# An antibody Fv against a ribonuclease P protein

A proline near the tip of a glycine-rich tail marks one edge of this site, which also takes in helices dotted with alanines and glutamates. The target is the ribonuclease P protein component from Actinomycetota.

Target sequence: MAGPGEGNPSRPRRKRRRLSRSGEFDKVYREGKSHASRHLVVYSFPRTGDGEEPRLGISVGRKVGGAVDRNRVKRLLREAFWATVGELPTGYDFVIVARPAAGALAAEEGERGIATALAEVLEGAGLAGGAPS

Starting Fv: VH: QVQLKQSGPGLVQPSQSLSITCTVSGFMLVLANIHWVRQSPGKGLEWLGVIYFIGSTLYNTPFTSRLSINKDNSKSQVFFKMNSLQSNDTAIYYCARFVHGAGTLKVYWGQGTLVTVSA VL: DILLTQSPVILSVSPGERVSFSCRASQSVSNYLHWYQQRTNGSPRLLIKYATTLDSGIPSRFSGSGSGTDFTLSINSVESEDIADYYCQQHYSQRYTFGAGTKLELK

Predicted starting complex, target first:
Amino acid sequence: MAGPGEGNPSRPRRKRRRLSRSGEFDKVYREGKSHASRHLVVYSFPRTGDGEEPRLGISVGRKVGGAVDRNRVKRLLREAFWATVGELPTGYDFVIVARPAAGALAAEEGERGIATALAEVLEGAGLAGGAPS
Amino acid sequence: QVQLKQSGPGLVQPSQSLSITCTVSGFMLVLANIHWVRQSPGKGLEWLGVIYFIGSTLYNTPFTSRLSINKDNSKSQVFFKMNSLQSNDTAIYYCARFVHGAGTLKVYWGQGTLVTVSA
Amino acid sequence: DILLTQSPVILSVSPGERVSFSCRASQSVSNYLHWYQQRTNGSPRLLIKYATTLDSGIPSRFSGSGSGTDFTLSINSVESEDIADYYCQQHYSQRYTFGAGTKLELK
């Protein structure tokens, strides 16, 4: 999982920001708003502070598949999230949880399948940009 | 590398419809919003509308009755259609991607399609 | 819809002069205001993003200022390559708008 960096020595200097596995994941899970779809669950949590880039956590459990399958799903989700991040609300942290069906989706449909599933769960969560409706 | 490539006829008769296809590469269309902008003599740049990644659209108010934007994610193509063209619709038409972030912006333009509405 | 009014319509200057372009929004757009340059036969080029930040590769003679409703683009010493049309654009609203542009020309 790639994380962005900033120019501050006490912060990650990566291009993409990540949630740590310890307290940051737990906070988003416990206190964040969630939405589930067939393949994915998205959690979102507003951060204190304005204008900061979102941080992303990805969880892919063993029910998704073997290590190769899980790593594929994680990579495809990371790529898809960062490809659409400019269309999401600012000031939030996100956790995306892959449900067991995501493994088969990745194997059968690859990038496009995972990207479509991400678009669907973001829409269902009310996080998809722009549509006045 | 991100590319937006446009195709479609450049000469249109009055009252006819304009159709332009924007084919994208270097990113997944299913996750991207695609905007349309035209540039005409005298009016400069004019935002026409957007198709959001979920497929919904928003059009600039004067164009609502005659503009239709659709897409096919599997072909990475966005379809722009505008009806009832008149001479003042002569312009260069662009598809574009605006990628926003906290304090960041990148804009990718198609090459433009010169559309001339004959008198 | 948020109207962006640019003034003047035309700026005529000699090389080396300082010039300023005005953009006024009909309601606050915070700092969600961007400036583009368009030369003859070229695509629009992003110059200034979020009112004040130069885009990568833009010469330091360009600068932007303002927030809310009143914005200024400045060139502190005009060069011949700066001859172009200049547009402001907002994305505070879901419906983007552009100003009508200011043409920069040499005397």
């Amino acid at each position: 999982m790639a994380g962005p960096g900033e120019g501050n020595p006490s912060r990650p200097r990566r291009k993409r920001r990540r949630l740590s596995r310890s307290g940051e994941f737990d906070k988003v899970y416990r206190e964040g708003k969630s939405h589930a779809s067939r393949h994915l669950v998205v959690y979102s949590f507003p951060r204190t502070g304005d204008g900061e880039e979102p941080r992303l956590g990805i969880s892919v459990g063993r029910k998704v598949g073997g290590a190769v399958d899980r790593n594929r799903v994680k990579r495809l989700l990371r790529e898809a999230f960062w490809a659409t991040v400019g269309e999401l609300p600012t000031g939030y942290d996100f956790v995306i949880v892959a449900r067991p069906a995501a493994g088969a989706l990745a194997a059968e449909e690859g990038e496009r399948g995972i990207a479509t599933a991400l678009a669907e769960v973001l829409e269902g969560a009310g996080l998809a940009g722009g549509a006045p409706s | 590398q991100v590319q937006l490539k446009q195709s479609g006829p450049g000469l249109v008769q009055p009252s006819q419809s304009l159709s332009i296809t924007c084919t994208v590469s270097g990113f997944m269309l299913v996750l991207a919003n695609i905007h349309w902008v035209r540039q005409s003599p005298g009016k400069g740049l004019e935002w026409l509308g957007v198709i959001y990644f979920i497929g919904s659209t928003l059009y600039n108010t004067p164009f609502t009755s005659r503009l239709s934007i659709n897409k096919d994610n599997s072909k990475s193509q966005v379809f722009f259609k505008m009806n009832s063209l008149q001479s003042n619709d002569t312009a260069i038409y662009y598809c574009a991607r605006f990628v926003h972030g906290a304090g960041t912006l990148k804009v990718y333009w198609g090459q433009g399609t010169l559309v001339t509405v004959s008198a | 819809d948020i109207l962006l009014t640019q003034s003047p319509v035309i700026l005529s200057v000699s090389p080396g002069e300082r010039v300023s372009f005005s953009c006024r929004a009909s309601q606050s757009v915070s700092n969600y205001l961007h400036w583009y340059q368009q030369r003859t036969n070229g695509s629009p080029r992003l110059l200034i993003k979020y009112a004040t930040t130069l885009d990568s590769g833009i010469p330091s003679r360009f600068s932007g200022s303002g927030s809310g409703t009143d914005f200024t683009l400045s060139i502190n010493s005009v060069e011949s390559e700066d001859i172009a049309d200049y547009y402001c654009q907002q994305h505070y609203s879901q419906r983007y708008t552009f100003g009508a542009g200011t043409k920069l020309e040499l005397k």

All interfaces here are computer models, and their effects on binding are predicted, not measured.

Residues marked HC (heavy chain) or LC (light chain) belong to the antibody and are numbered sequentially along each chain; unmarked residues belong to the target. Each step makes one or more swaps in the parent, the best design so far. The starting Fv has no reliable modelled pose.

## The heavy-chain loops

What does HC p.Phe98Tyr do in CDR-H3? It ties with the parent in silico. Neither version docks convincingly, so there are no contacts by which to judge the added hydroxyl. The parent stays.

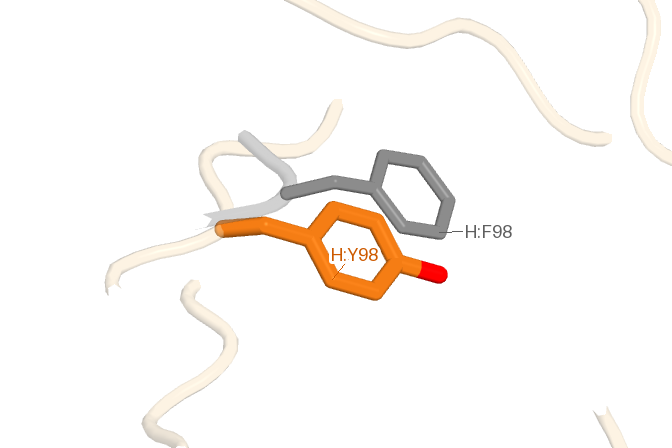
HC p.Phe98Tyr, with the old side chain gray and the new one orange; target residues, blue in these close-ups, are too distant to appear. The close-ups each come from a single predicted structure, whose polar contacts are dashed; only those that persist from model to model count as bonds in the text.

How does HC p.Ile54Val fare in CDR-H2? It outperforms the parent in silico and is carried forward. A credible pose appears, with HC Val54 against Glu123. Valine keeps isoleucine's branching with one carbon fewer, which may let the loop settle against the helix.

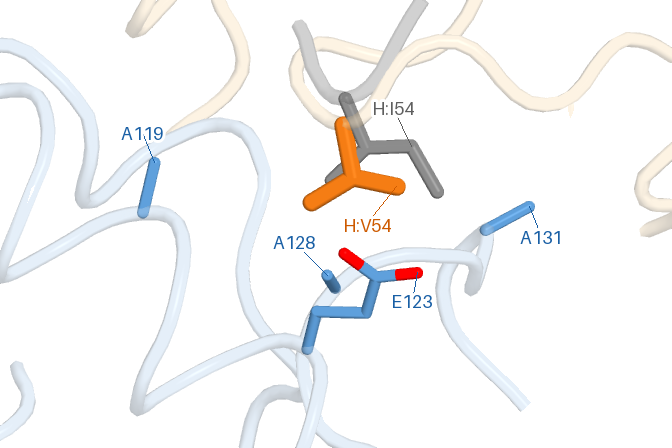
HC p.Ile54Val beside target Ala119, Glu123, Ala128 and Ala131.

What follows from HC p.Met28Arg in CDR-H1? The variant underperforms badly in silico and is dropped. HC Met28 lies against Glu111 and Ala115, whereas arginine yields no dependable pose. Despite the nearby glutamate, this spot seems to suit a flexible nonpolar chain better than a positive charge.

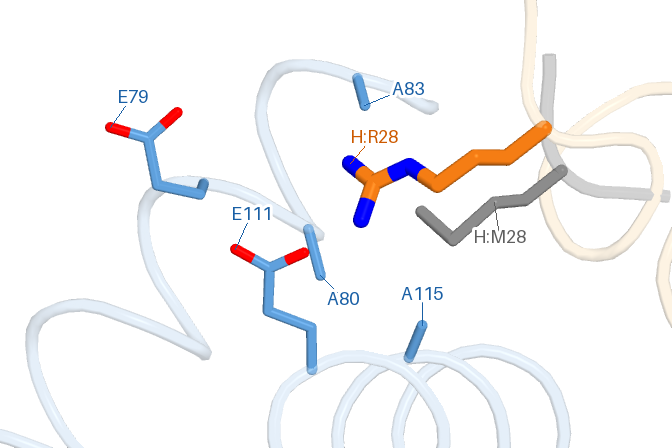
HC p.Met28Arg with target Glu79, Ala80, Ala83, Glu111 and Ala115.

And HC p.Phe53Tyr, in CDR-H2? In silico it underperforms by a wide margin, so the parent stands. HC Phe53 nestles among Glu87, Ala119, Leu122 and Ala128, and with tyrosine the docking becomes uncertain. This mostly nonpolar patch may offer a hydroxyl neither room nor a partner.

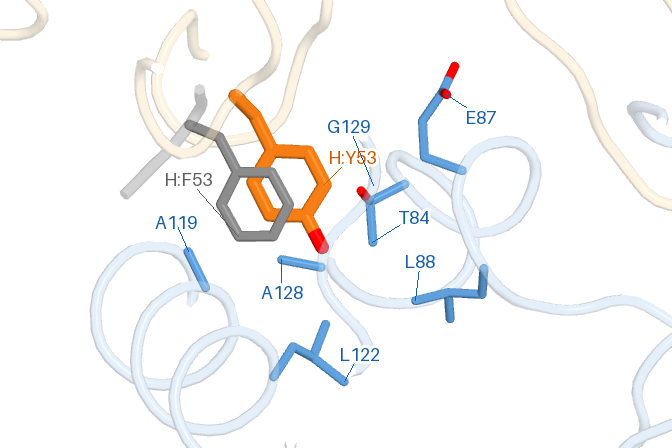
HC p.Phe53Tyr amid target residues including Glu87, Ala119, Leu122 and Ala128.

What comes of HC p.Val30Phe + p.Leu31Met in CDR-H1? The pair underperforms heavily in silico and is discarded. HC Val30 touches Ala115, while HC Leu31 fits against Ala80, Thr84, Ala115 and Ala119 and hydrogen-bonds to Thr84 through its backbone. The variant has no trustworthy pose. Both residues remain hydrophobic, which points to shape, though neither swap can be singled out.

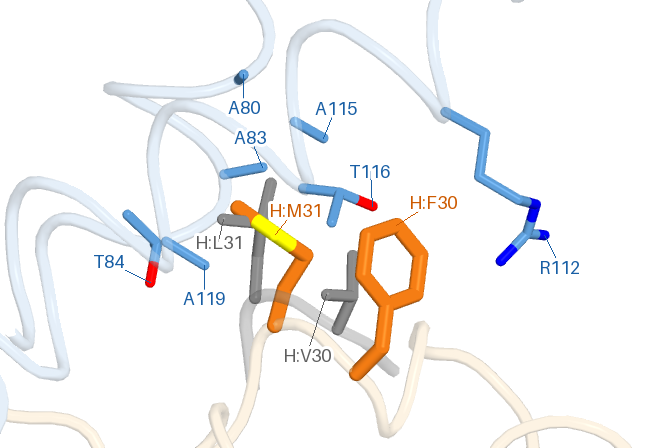
HC p.Val30Phe + p.Leu31Met near target Ala80, Thr84, Ala115, Thr116 and Ala119.

How does HC p.Leu31Pro compare? It too falls far short, underperforming the parent in silico, and is set aside. No clear pose remains. Proline cannot reach as far as leucine toward the alanines, and its ring constrains the backbone that bonds to Thr84; either could matter.

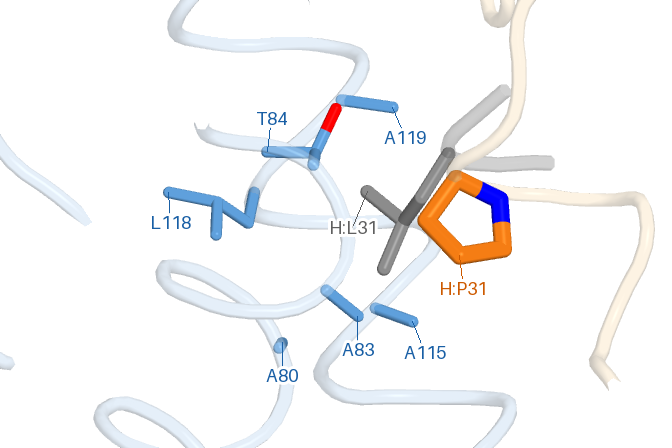
HC p.Leu31Pro facing target Ala80, Thr84, Ala115 and Ala119.

What about HC p.Leu31Tyr? It underperforms sharply in silico, and leucine stays. Once more, leucine's contacts give way to uncertain docking. Taken together, the variants suggest that the surface between Thr84 and Ala115 favors leucine's particular size and shape.

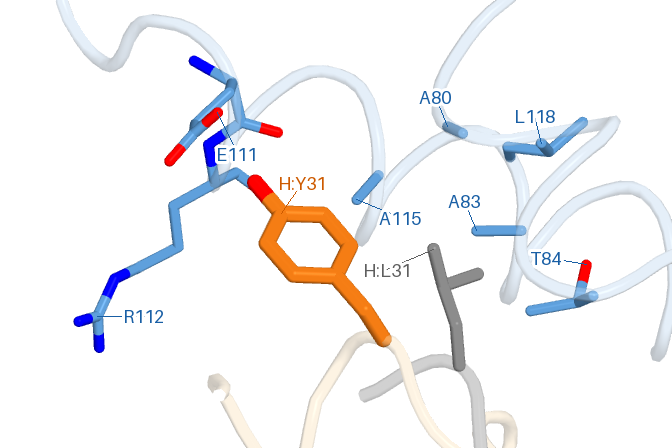
HC p.Leu31Tyr near target Ala80, Ala83, Thr84 and Ala115.

Where does HC p.Ala32Asn + p.Ala102Lys lead? It greatly underperforms in silico and is not kept. In the parent, HC Ala32 in CDR-H1 grazes Glu87, and HC Ala102 in CDR-H3 rests on Glu52. Lysine might seem a match for that acidic loop, yet the variant finds no convincing pose. Added bulk at either position could be responsible.

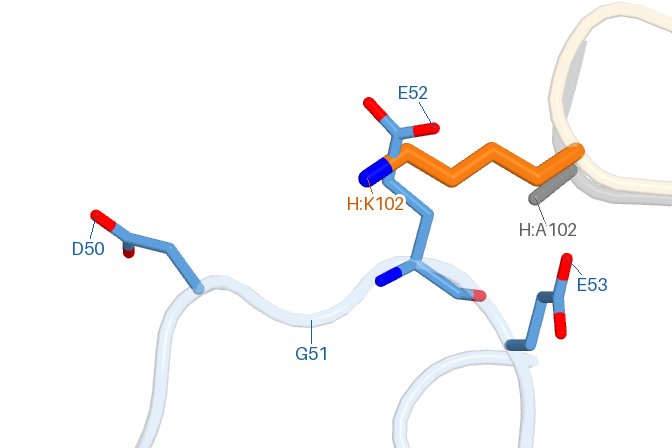
HC p.Ala102Lys, with the variant overlaid on the parent's pose, beside target Asp50, Gly51, Glu52 and Glu53.

## The light chain and the target's tail

What does LC p.Gln94Glu bring to CDR-L3? It outperforms the parent in silico by a large margin and takes its place. Glutamine only brushes Gly129, Gly130 and Ala131, while glutamate sits more firmly on Gly129 and Ala131. No salt bridge explains the gain, which may reflect wider adjustments.

HC Asn33 gains a hydrogen bond to the Ala128 backbone, HC Val30 meets Thr116, and HC Tyr52 meets Glu123. Meanwhile HC Met28 leaves Ala115, and hydrogen bonds from HC Asn73 to Arg112 and HC Arg97 to Ala83 disappear.

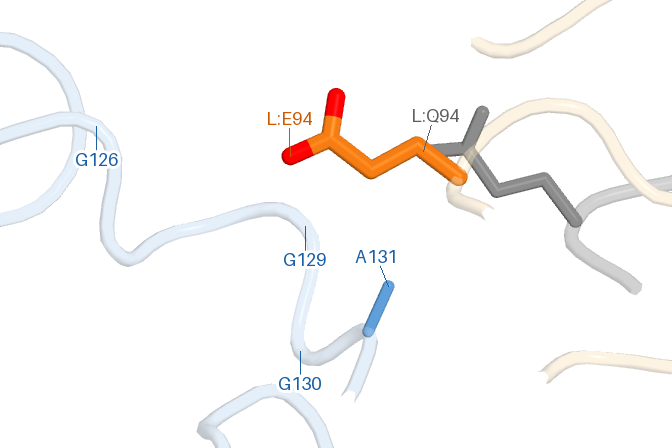
LC p.Gln94Glu alongside target Gly126, Gly129, Gly130 and Ala131.

How do HC p.Ala32Leu + LC p.Tyr32Asn behave together? They underperform severely in silico, leaving the parent in place. HC Leu32 skims Ala83 as well as Glu87, but in CDR-L1, LC Asn32 loses tyrosine's contact with Pro132. The pose moves: HC Tyr52 trades Glu123 and Ala128 for Gly130, and HC Asn33 loses its bond to Ala128. New contacts, such as HC Phe27 on Ala83, evidently do not compensate. This step cannot separate the two swaps.

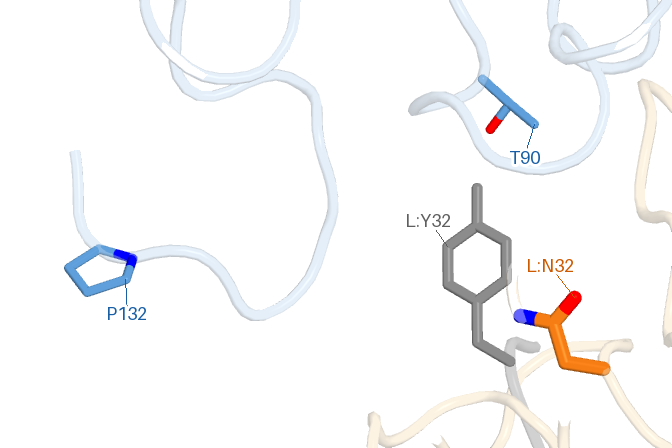
LC p.Tyr32Asn with target Thr90 and Pro132.

What happens with LC p.Glu94His? The result is a design that strongly underperforms in silico and is dropped. Glutamate's contacts with Gly129 and Ala131 give way to an unresolved pose. A rigid ring may fit poorly so close to the tail's backbone.

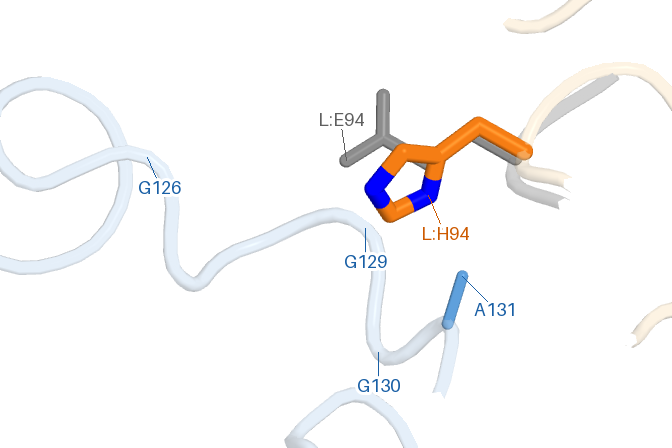
LC p.Glu94His, with the variant overlaid on the parent's pose, near target Gly126, Gly129, Gly130 and Ala131.

What is the effect of LC p.Tyr32Leu? In silico, it underperforms by a long way, so tyrosine remains. Leucine makes no lasting contact with the target. The pose shifts, with the same losses at HC Asn33 and HC Tyr52 as in the asparagine variant. Aromatic rings pack well against proline, and the ring on Pro132 probably helps position the tail in a way that hydrophobicity alone does not.

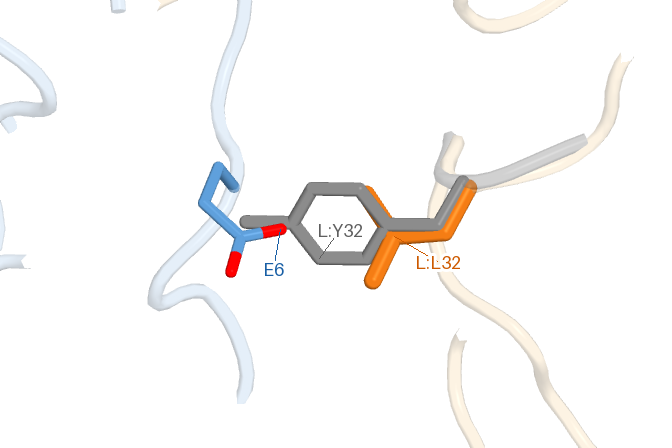
LC p.Tyr32Leu, with the old binder overlaid on the new pose, and target Glu6.

## Where helices and tail meet

How does HC p.Tyr52Lys + p.Phe53Leu play out in CDR-H2? The pair outperforms the parent in silico and becomes the new one. HC Tyr52 lies on Glu123, Ala128 and Gly129, whereas lysine only grazes the first two. HC Leu53 keeps Ala119, Ala128 and a backbone hydrogen bond to Glu123, but gives up phenylalanine's packing on Glu87, Leu88, Leu122 and Glu123.

Elsewhere, HC Met28 regains Ala115, HC His100 meets Gly130, and LC Tyr96 bonds to the Gly130 backbone. A salt bridge from HC Arg97 to Glu87 is lost, as is packing by HC Ser56 on Glu123 and LC Tyr92 on Pro132. Removing two rings may let the tail settle differently, but neither swap can claim the credit alone.

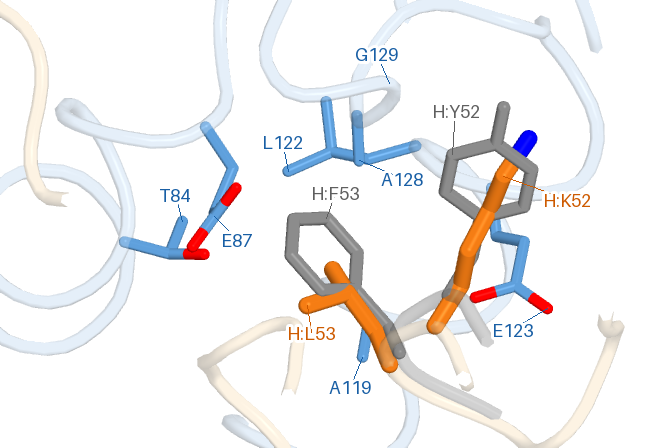
HC p.Tyr52Lys + p.Phe53Leu among target residues including Glu87, Ala119, Glu123 and Ala128.

What changes with HC p.Arg97Gln + LC p.Tyr92Leu? The variant performs on a par with the parent in silico and is not adopted. In CDR-H3, glutamine loses arginine's faint touch on Ala83; in CDR-L3, leucine skims Ala131 and Pro132 just as tyrosine does. HC His100 also loses its backbone bond to Gly86. Both swapped positions appear peripheral in this parent.

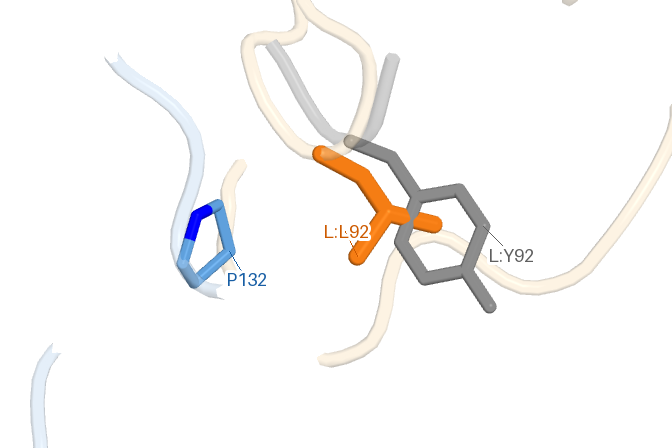
LC p.Tyr92Leu next to target Pro132.

And how does LC p.Glu94Thr do? It roughly matches the parent in silico, and glutamate is retained. Threonine keeps the contact with Gly129 and adds a hydrogen bond to its backbone, while LC Tyr32 picks up Asp50. Negative charge therefore seems unnecessary here, at least in this parent.

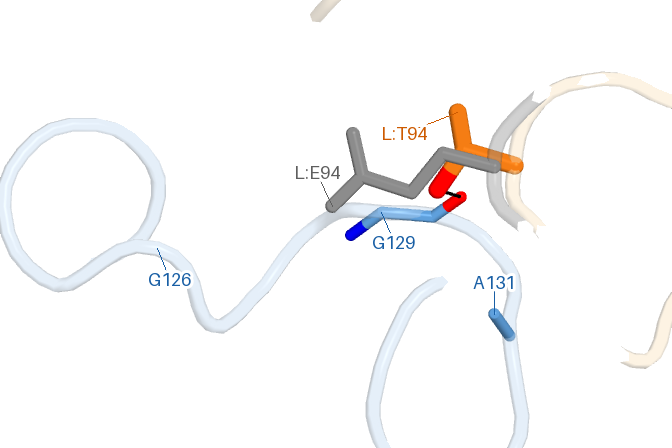
LC p.Glu94Thr beside target Gly126, Gly129 and Ala131.

## The design as a whole

The best design carries HC p.Tyr52Lys + p.Phe53Leu + p.Ile54Val + LC p.Gln94Glu. It far outperforms the start in silico and has a confidently predicted interface.

Its sequence: VH: QVQLKQSGPGLVQPSQSLSITCTVSGFMLVLANIHWVRQSPGKGLEWLGVIKLVGSTLYNTPFTSRLSINKDNSKSQVFFKMNSLQSNDTAIYYCARFVHGAGTLKVYWGQGTLVTVSA VL: DILLTQSPVILSVSPGERVSFSCRASQSVSNYLHWYQQRTNGSPRLLIKYATTLDSGIPSRFSGSGSGTDFTLSINSVESEDIADYYCQQHYSERYTFGAGTKLELK

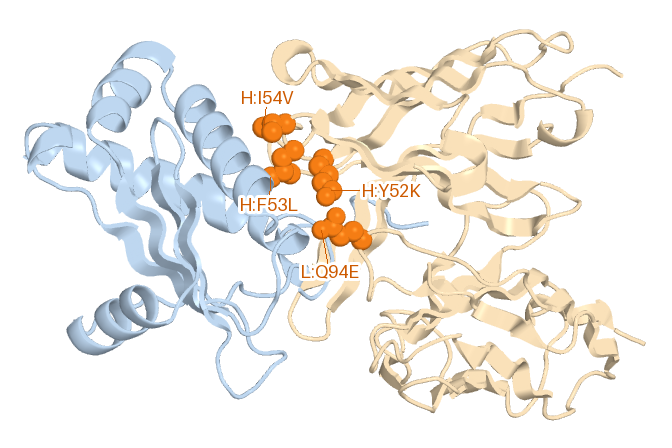
The whole complex, with the target pale blue, the binder pale orange and side chains that differ from the start as orange spheres.

What does this target want from a binder? On the helices, the predictions favor nonpolar side chains of modest size: HC Met28 and HC Val30 around Ala115, HC Leu31 between Thr84 and Ala115, and HC Leu53 and HC Val54 at Ala119. Hydrogen bonds complete the fit, from HC Asn33 to Glu87 and from HC Ser56 and the CDR-H2 backbone to Glu123.

Along the tail, they favor an aromatic ring at LC 32 for Pro132, glutamate or threonine at LC 94 for Gly129, and partners for the exposed backbone in HC Asn33, HC His100 and LC Tyr96.

They disfavor arginine at HC 28, proline or tyrosine at HC 31, tyrosine at HC 53, histidine at LC 94 and loss of the ring at LC 32. Although the site is rich in glutamates, its predicted preferences seem to follow shape and hydrogen bonding more than opposite charge.